User: How does a binder grip a site where aromatic rings lie among hydroxyls, amides and acids, so that covering the greasy parts risks burying polar groups without partners? The site spans helices and loops of a DUF503 domain-containing protein from a Deltaproteobacteria bacterium.

Target: MKENKMVVGVLKIELRLAQVHSLKEKRGQVKRMLNSIRSTYHVSAAEVSNNDLWQDAVLGITVVGNETAFVNSCLDQILNYVEDLDCGELVGQQMEIIHL

Starting nanobody: QVQLQESGGGLVQAGGSLRLSCVASGRILDSDTNVWFRQAPGKERKFVAAISNDFISYAESVKGRFTISRDNAKNTVHLQMNSLKPEDTAVYYCHSLDYETQGSYWGKGTQVTVSS

Backbone model:
């Protein structure tokens, strides 16, 4: 019996925001970045930082699909996109593909 | 069969302009996210620009010089490259993310060479 496949991609991105000088400025920068990611790649994205440090941000991204290659491609491109933005330095990343 | 074909590359002097095109066959691009990447010799493939129905994005290194656009009537994505620099020398690849069928498609690339 063939059943529907579900593939969930998870990406956690750690950023250093060296040019940010206030918590208000951080929130604005992160909001613009998240909106860009969501609008370009049609994924769920949020800040998942656990602290109020203005020069650090952690972004969580999920993408759902039914093809592993597609999900991987979305996450790889989002990572590449973030690396080429001049809004922060990428200091860590974690990626996982979950099959259901 | 879905195929993407890039064109418009070539040799140009610094400060010059080129217009790349990516024509799709076998599917309609108008609901995809279309991305241009480039790969310089010995380097990893890098994001250049993306277009979706809701948003246009650029790598910082090309902002103000490059413009991505999509002509849905011709099923074509364009990259207008102005004020070219030797650092822009690379093979440029067109890529399409198809959210309807979960397809991920690459073109074969077109060489851009910018001489000083």
């Amino acid at each position: 019996m063939k059943e529907n496949k579900m593939v969930v991609g998870v990406l956690k991105i750690e950023l250093r925001l060296a040019q940010v000088h206030s918590l208000k400025e951080k929130r604005g920068q992160v909001k613009r970045m998240l909106n860009s990611i969501r609008s370009t790649y049609h994924v769920s994205a949020a800040e998942v930082s656990n602290n109020d440090l203005w020069q650090d941000a952690v972004l969580g991204i999920t993408v759902v699909g039914n093809e592993t290659a597609f999900v991987n491609s979305c996450l790889d491109q989002i990572l590449n996109y973030v690396e080429d933005l001049d809004c922060g330095e990428l200091v860590g990343q974690q990626m996982e593909i979950i099959h259901l | 069969q879905v195929q993407l074909q890039e064109s418009g590359g070539g040799l140009v002097q610094a400060g010059g302009s080129l217009r790349l095109s990516c024509v799709a066959s076998g599917r309609i691009l108008d609901s995809d996210t279309n991305v241009w990447f480039r790969q310089a010799p010995g380097k990893e493939r890098k994001f250049v620009a993306a277009i979706s129905n809701d948003f246009i994005s650029y790598a910082e290194s090309v902002k103000g010089r490059f413009t991505i656009s999509r002509d849905n009537a011709k099923n074509t994505v364009h990259l207008q490259m102005n004020s070219l620099k030797p650092e822009d020398t690379a093979v440029y690849y067109c890529h399409s993310l198809d959210y309807e069928t979960q397809g991920s498609y690459w073109g074969k690339g077109t060489q851009v060479t910018v001489s000083s």

Expert: It has to match both shape and hydrogen bonding. All structures and binding effects here come from computation rather than measurement. Each step is compared with the parent, the best design so far, and numbering runs sequentially along each chain, not by an antibody scheme.

User: Binder L97, in CDR3, rests against target Y41, F70, C74 and Q77. Does L97P reduce affinity?

Expert: Yes, it is predicted to. No reliable pose emerges, but proline plausibly loses leucine's reach and constrains the backbone.

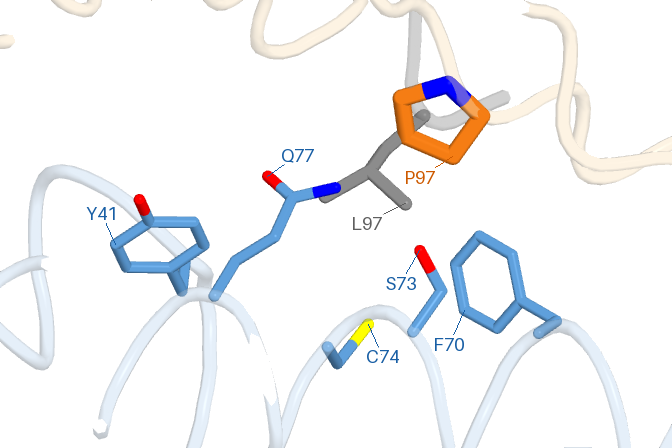
L97P on the parent's pose near target Y41, F70, C74 and Q77, with the old side chain gray, the new orange and the target blue. The close-ups each come from a single predicted structure, whose polar contacts are dashed; the text follows the consensus of the predictions, so the two can differ.

User: Binder V35 grazes target Y41 and Q77, S57 hydrogen-bonds to target T40 and Y81, and Q102 lies along target G65, N66, E67 and F70. Estimate whether V35Y/S57T/Q102M improves, impairs or maintains binding.

Expert: It likely impairs predicted binding. The variant's placement is uncertain, and no single mutation can be blamed.

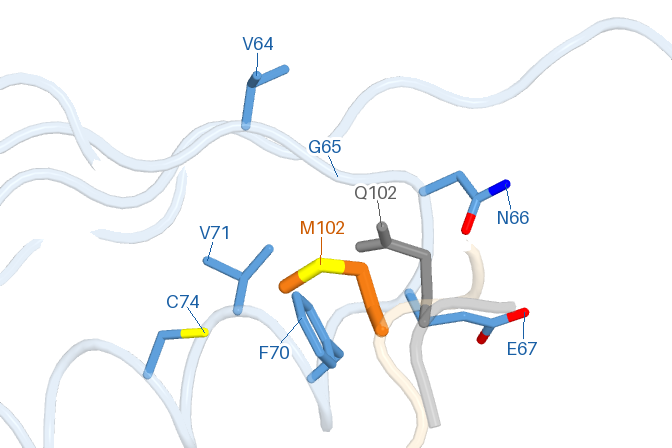
Q102M on the parent's pose, beside target G65, N66, E67 and F70.

User: Does L97R, replacing the leucine against target Y41 and F70, show enhanced affinity over the parent?

Expert: No, predicted affinity is diminished. The new contacts are unresolved, though burying a charge in this largely nonpolar patch is probably costly.

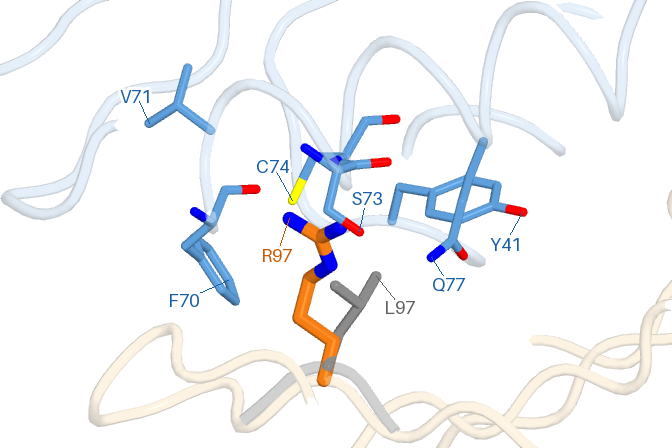
L97R on the parent's pose, among target Y41, F70, C74 and Q77.

User: Binder F55 leans on target S36 and S39, G103 skims target F70, and S104 hydrogen-bonds to target S73. Does F55Y/G103K/S104P make a better binder?

Expert: No, a worse one is predicted, with no dependable pose. Proline removes serine's hydroxyl and may distort CDR3, but its effect is not isolated.

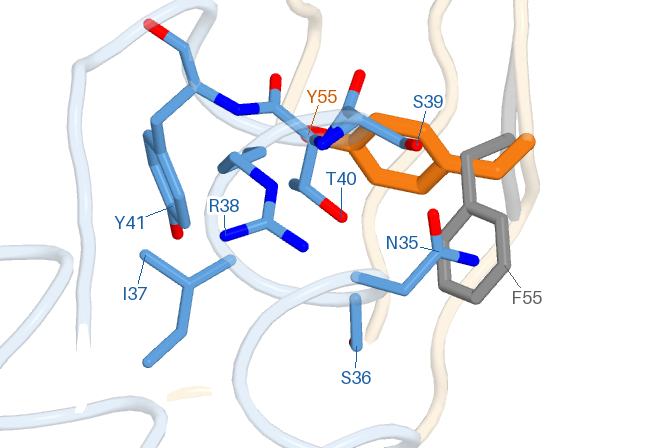
F55Y on the parent's pose, near target S36 and S39.

User: Binder S52 hydrogen-bonds to the backbone of target S39. Y99 does so to that of target Y41, and shares target Y41 and F70 with L97. Is S52L/L97V/Y99V harmful or helpful?

Expert: Harmful, the prediction suggests. The complex is poorly defined, but the mutations remove two hydroxyls and shrink the side chains covering the target's rings, and either could matter.

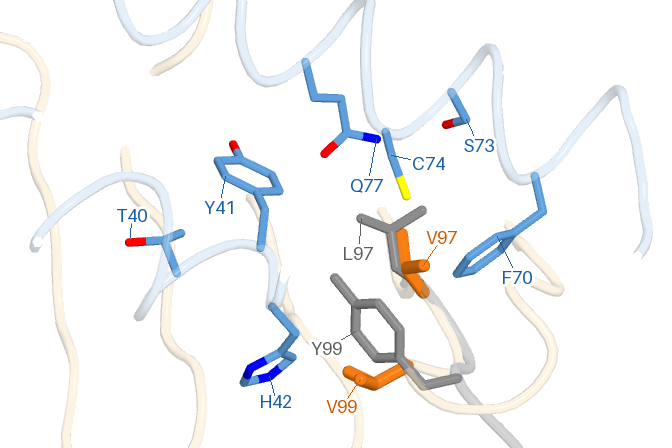
L97V/Y99V on the parent's pose, facing target Y41, H42 and F70.

User: Binder D98 and G103 only brush target F70, while S52 has its bond to target S39. Does S52G/D98L/G103S reduce affinity?

Expert: Yes, computed affinity falls. Losing the S52 bond may contribute, but without a trustworthy pose the cause stays open.

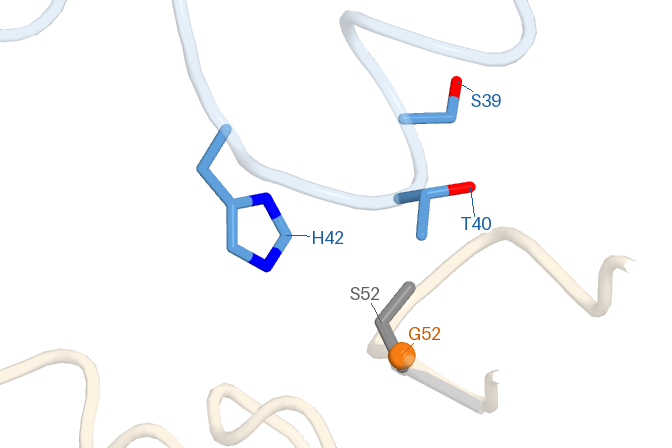
S52G on the parent's pose, near target S39, T40 and H42.

User: Estimate the effect of Q102V alone, where glutamine follows target G65 to E67 and meets F70.

Expert: It is expected to impair binding, so the starting design remains the parent. The geometry is uncertain, but valine may be too short to follow that loop.

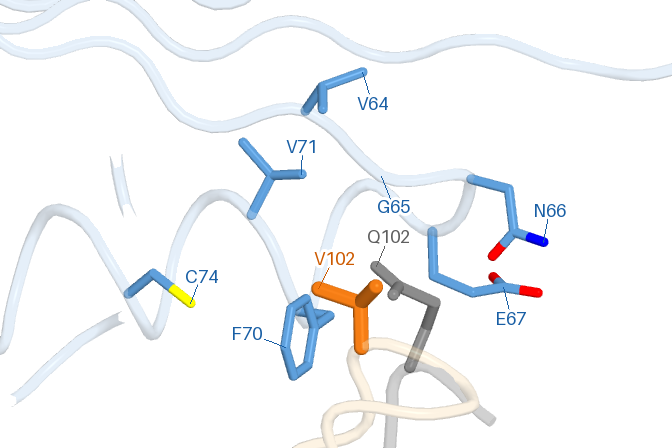
Q102V on the parent's pose, beside target G65, N66, E67 and F70.

User: Binder N53 and T101 make no lasting target contact, and G103 skims target F70. Does N53D/T101E/G103K show enhanced affinity?

Expert: Yes, predicted affinity is enhanced, and this becomes the parent. D53 grazes target H42, K103 grazes target F70, and E101 has no steady partner. Binder S52 now rests on target T40 and hydrogen-bonds to H42, while binder F47 loses its packing on target N80, and S104 its bond to target S73. CDR2 may sit more favorably, but the contacts do not clearly explain the gain.

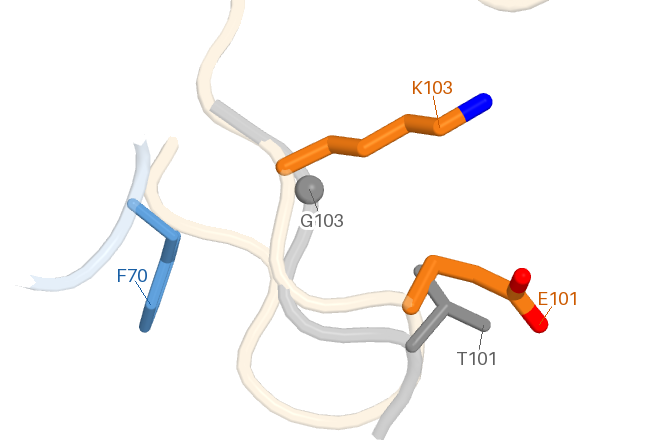
G103K and T101E, with target F70.

User: Binder L29, in CDR1, has no steady contact, and F55, in CDR2, leans on target S36 and S39. Does L29S/F55Y make a better binder?

Expert: Yes, as modelled, and both mutations carry forward. Y55 keeps the packing and adds a hydrogen bond to target S36. Elsewhere, binder S31 bonds through its backbone to target H42, T33 meets target Y41, and S104 regains target S73, while binder R45 and F47 lose backbone bonds to target N80.

Tyrosine plausibly suits this polar stretch of helix, though L29S may share the credit. Since F55Y and G103K now both appear in improved designs, S104P is the likeliest culprit in their earlier combination.

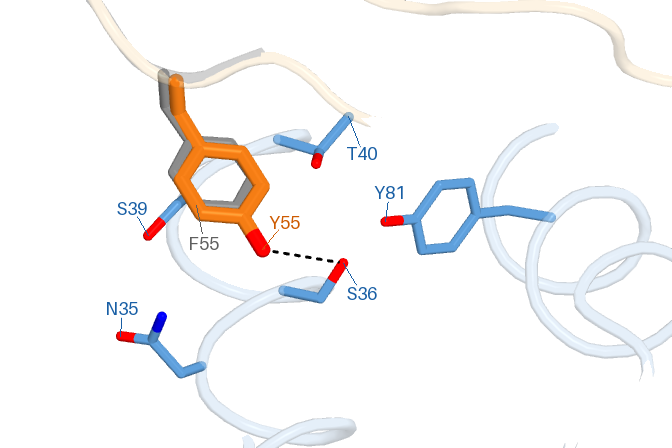
F55Y, beside target S36, S39 and T40.

User: Binder L97 still touches target Y41, F70, C74 and Q77. Is L97I harmful or helpful?

Expert: Apparently harmful to predicted binding. Isoleucine keeps target Y41 and F70 but loses C74 and Q77, and binder Q102 slips off target N66 and E67. The two residues are isomers, so where the side chain branches seems to matter.

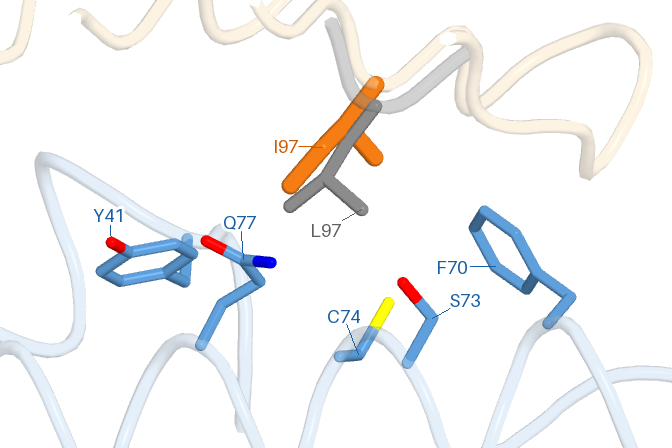
L97I, among target Y41, F70, C74 and Q77.

User: Binder S52 engages target T40 and H42, and Y55 engages target S36 and S39. Does S52Y/Y55L reduce affinity?

Expert: Yes, predicted affinity drops sharply, and no convincing pose remains. Tyrosine may crowd serine's small space, while leucine cannot supply the side-chain bond to target S36.

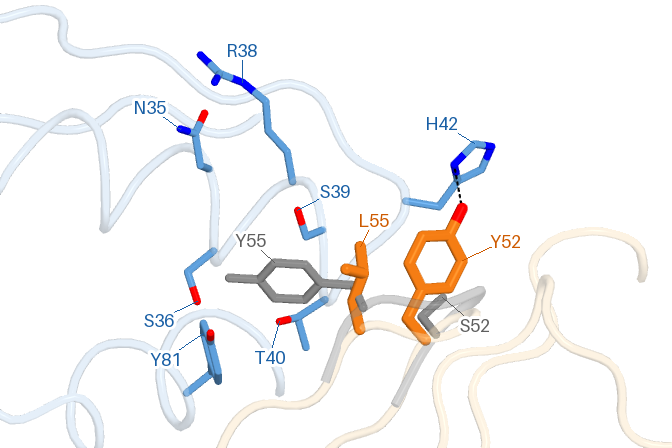
S52Y/Y55L, near target S36, S39, T40 and H42.

User: Binder D53 lightly touches target H42. Estimate whether D53Y improves, impairs or maintains binding.

Expert: It likely impairs modelled binding. The tyrosine settles against target H42, but binder S52 loses its packing on target T40. The added contact may come at its neighbor's expense.

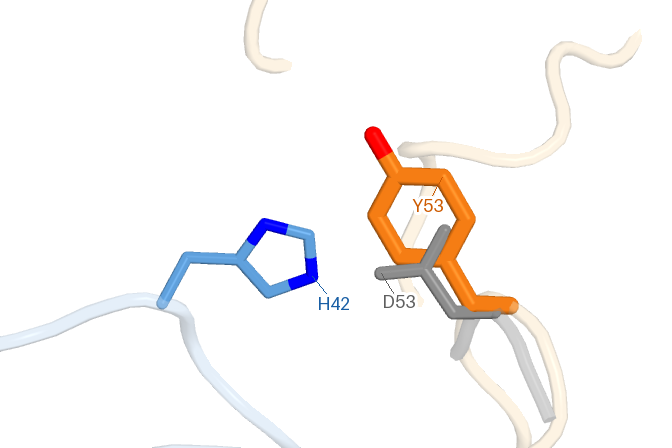
D53Y, with target H42.

User: Binder Y58 brushes target L85, and L97 sits against target Y41 and F70. Does Y58I/L97G show enhanced affinity?

Expert: No, predicted affinity is greatly diminished. The pose is unreliable, but glycine presumably leaves a hole where leucine sits in the parent.

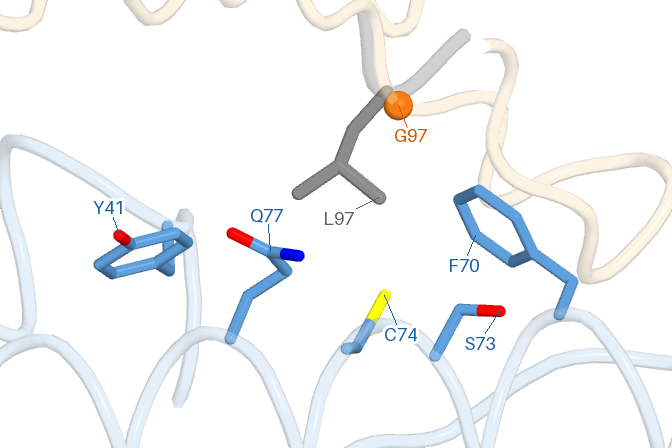
L97G on the parent's pose, facing target Y41, F70, C74 and Q77.

User: S52L/Y58M/L97W changes the same two positions, plus the serine bonded to target H42. Does it make a better binder?

Expert: No, a far worse one is predicted, with no settled placement. Extra bulk at binder positions 52 and 97 may obstruct the fit, though the effects cannot be separated.

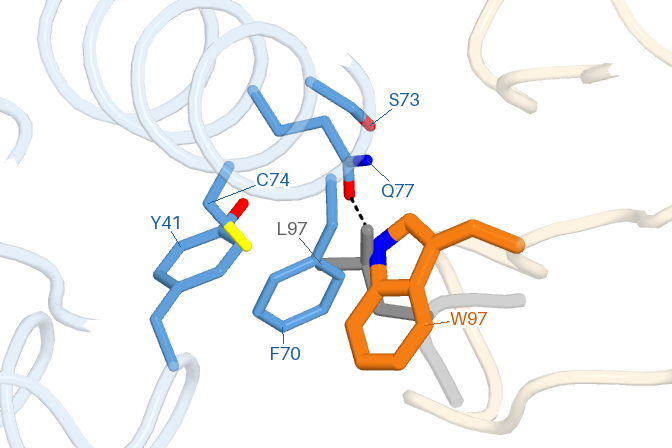
L97W, among target Y41, F70, C74 and Q77.

User: Binder V35, in CDR1, has no steady target contact in this parent. Is V35Q harmful or helpful?

Expert: Helpful, by the prediction, and the variant becomes the parent. Q35 hydrogen-bonds to target Y41 and Q77 and lies against Y41. Its longer side chain probably brings an amide to polar groups that valine cannot satisfy.

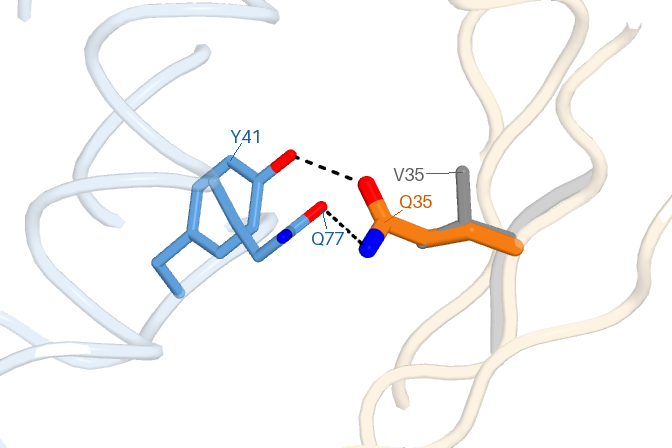
V35Q, with target Y41 and Q77.

User: Binder Y58 just reaches target L85. Does Y58L reduce affinity?

Expert: No, computed affinity stays about the same, and the parent is kept. Leucine also just reaches target L85, so the ring seems to add little. This hints that the earlier losses involving binder position 58 arise mainly from the accompanying mutations.

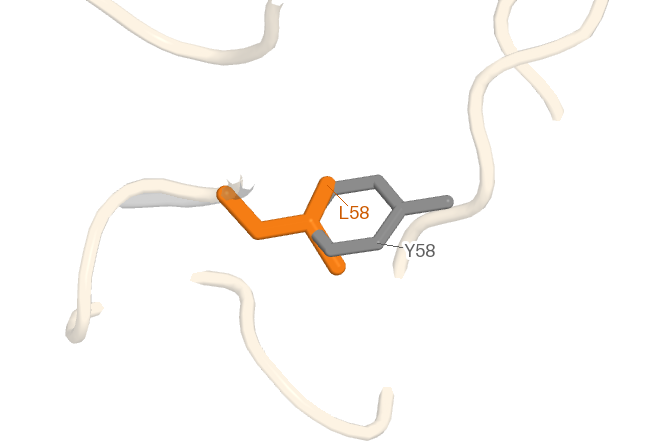
Y58L, with no target residue near enough to draw.

User: Binder S52 bonds to target H42, L97 covers target Y41 and F70, and Q102 follows the target loop, bonding to its backbone at N66. Estimate the effect of S52H/L97R/Q102L.

Expert: It is expected to impair binding severely, and its contacts cannot be assigned. L97R is already unfavorable alone in the starting design, and crowding at 52 or losing the amide at 102 may add to the cost.

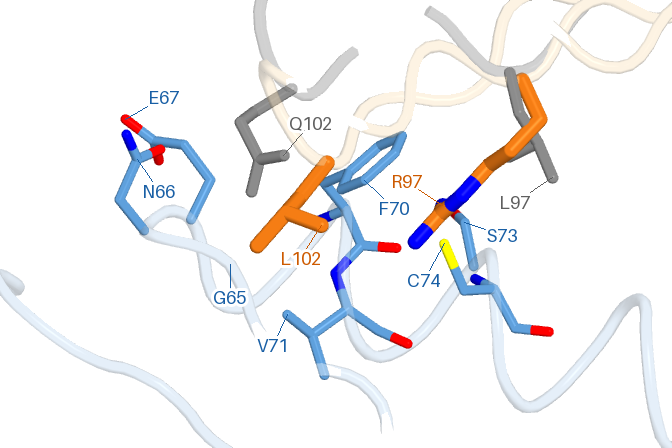
L97R/Q102L on the parent's pose, near target N66, E67, F70 and C74.

User: Which design is best overall?

Expert: L29S/V35Q/N53D/F55Y/T101E/G103K, which has a confidently modelled interface and is predicted to bind far better than the start.

Its sequence: QVQLQESGGGLVQAGGSLRLSCVASGRISDSDTNQWFRQAPGKERKFVAAISDDYISYAESVKGRFTISRDNAKNTVHLQMNSLKPEDTAVYYCHSLDYEEQKSYWGKGTQVTVSS

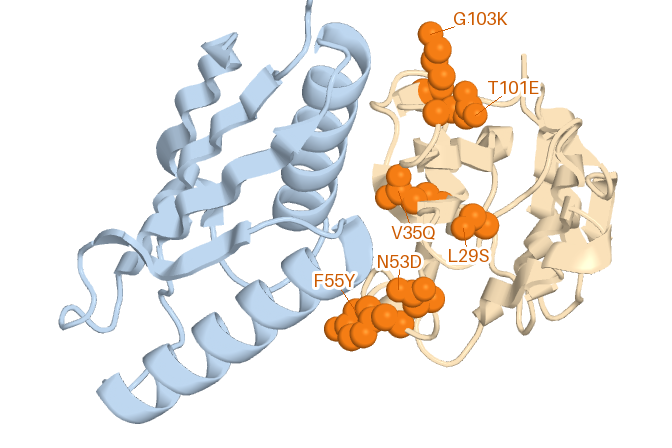
The whole final complex, with the target pale blue, the binder pale orange and side chains that differ from the start as orange spheres.

User: What does this target want from a binder?

Expert: The predictions favor a fitted nonpolar center surrounded by hydrogen bonds. In CDR3, that means leucine at 97 against target Y41, F70, C74 and Q77, tyrosine at 99 over target Y41, H42 and F70, and glutamine at 102 along the target loop from G65 to E67.

Around that center, they favor an amide at binder 35 for target Y41 and Q77, a small serine at 52 for target T40 and H42, and tyrosine at 55 for target S36, although the evidence for 52, 55 and 99 comes only from combined mutations. Binder T33 and S57 add hydrogen bonds to target T40 and Y81, respectively. In the framework, F37 rests on target Q77, F47 on target Y81 and D84, and K46 forms a salt bridge with target D84.

The predictions disfavor proline, a positive charge or even altered branching at binder 97, valine at 102 and tyrosine at 53, and less certainly bulk at 52 and proline at 104. They favor keeping the central packing intact while giving nearby polar groups a partner.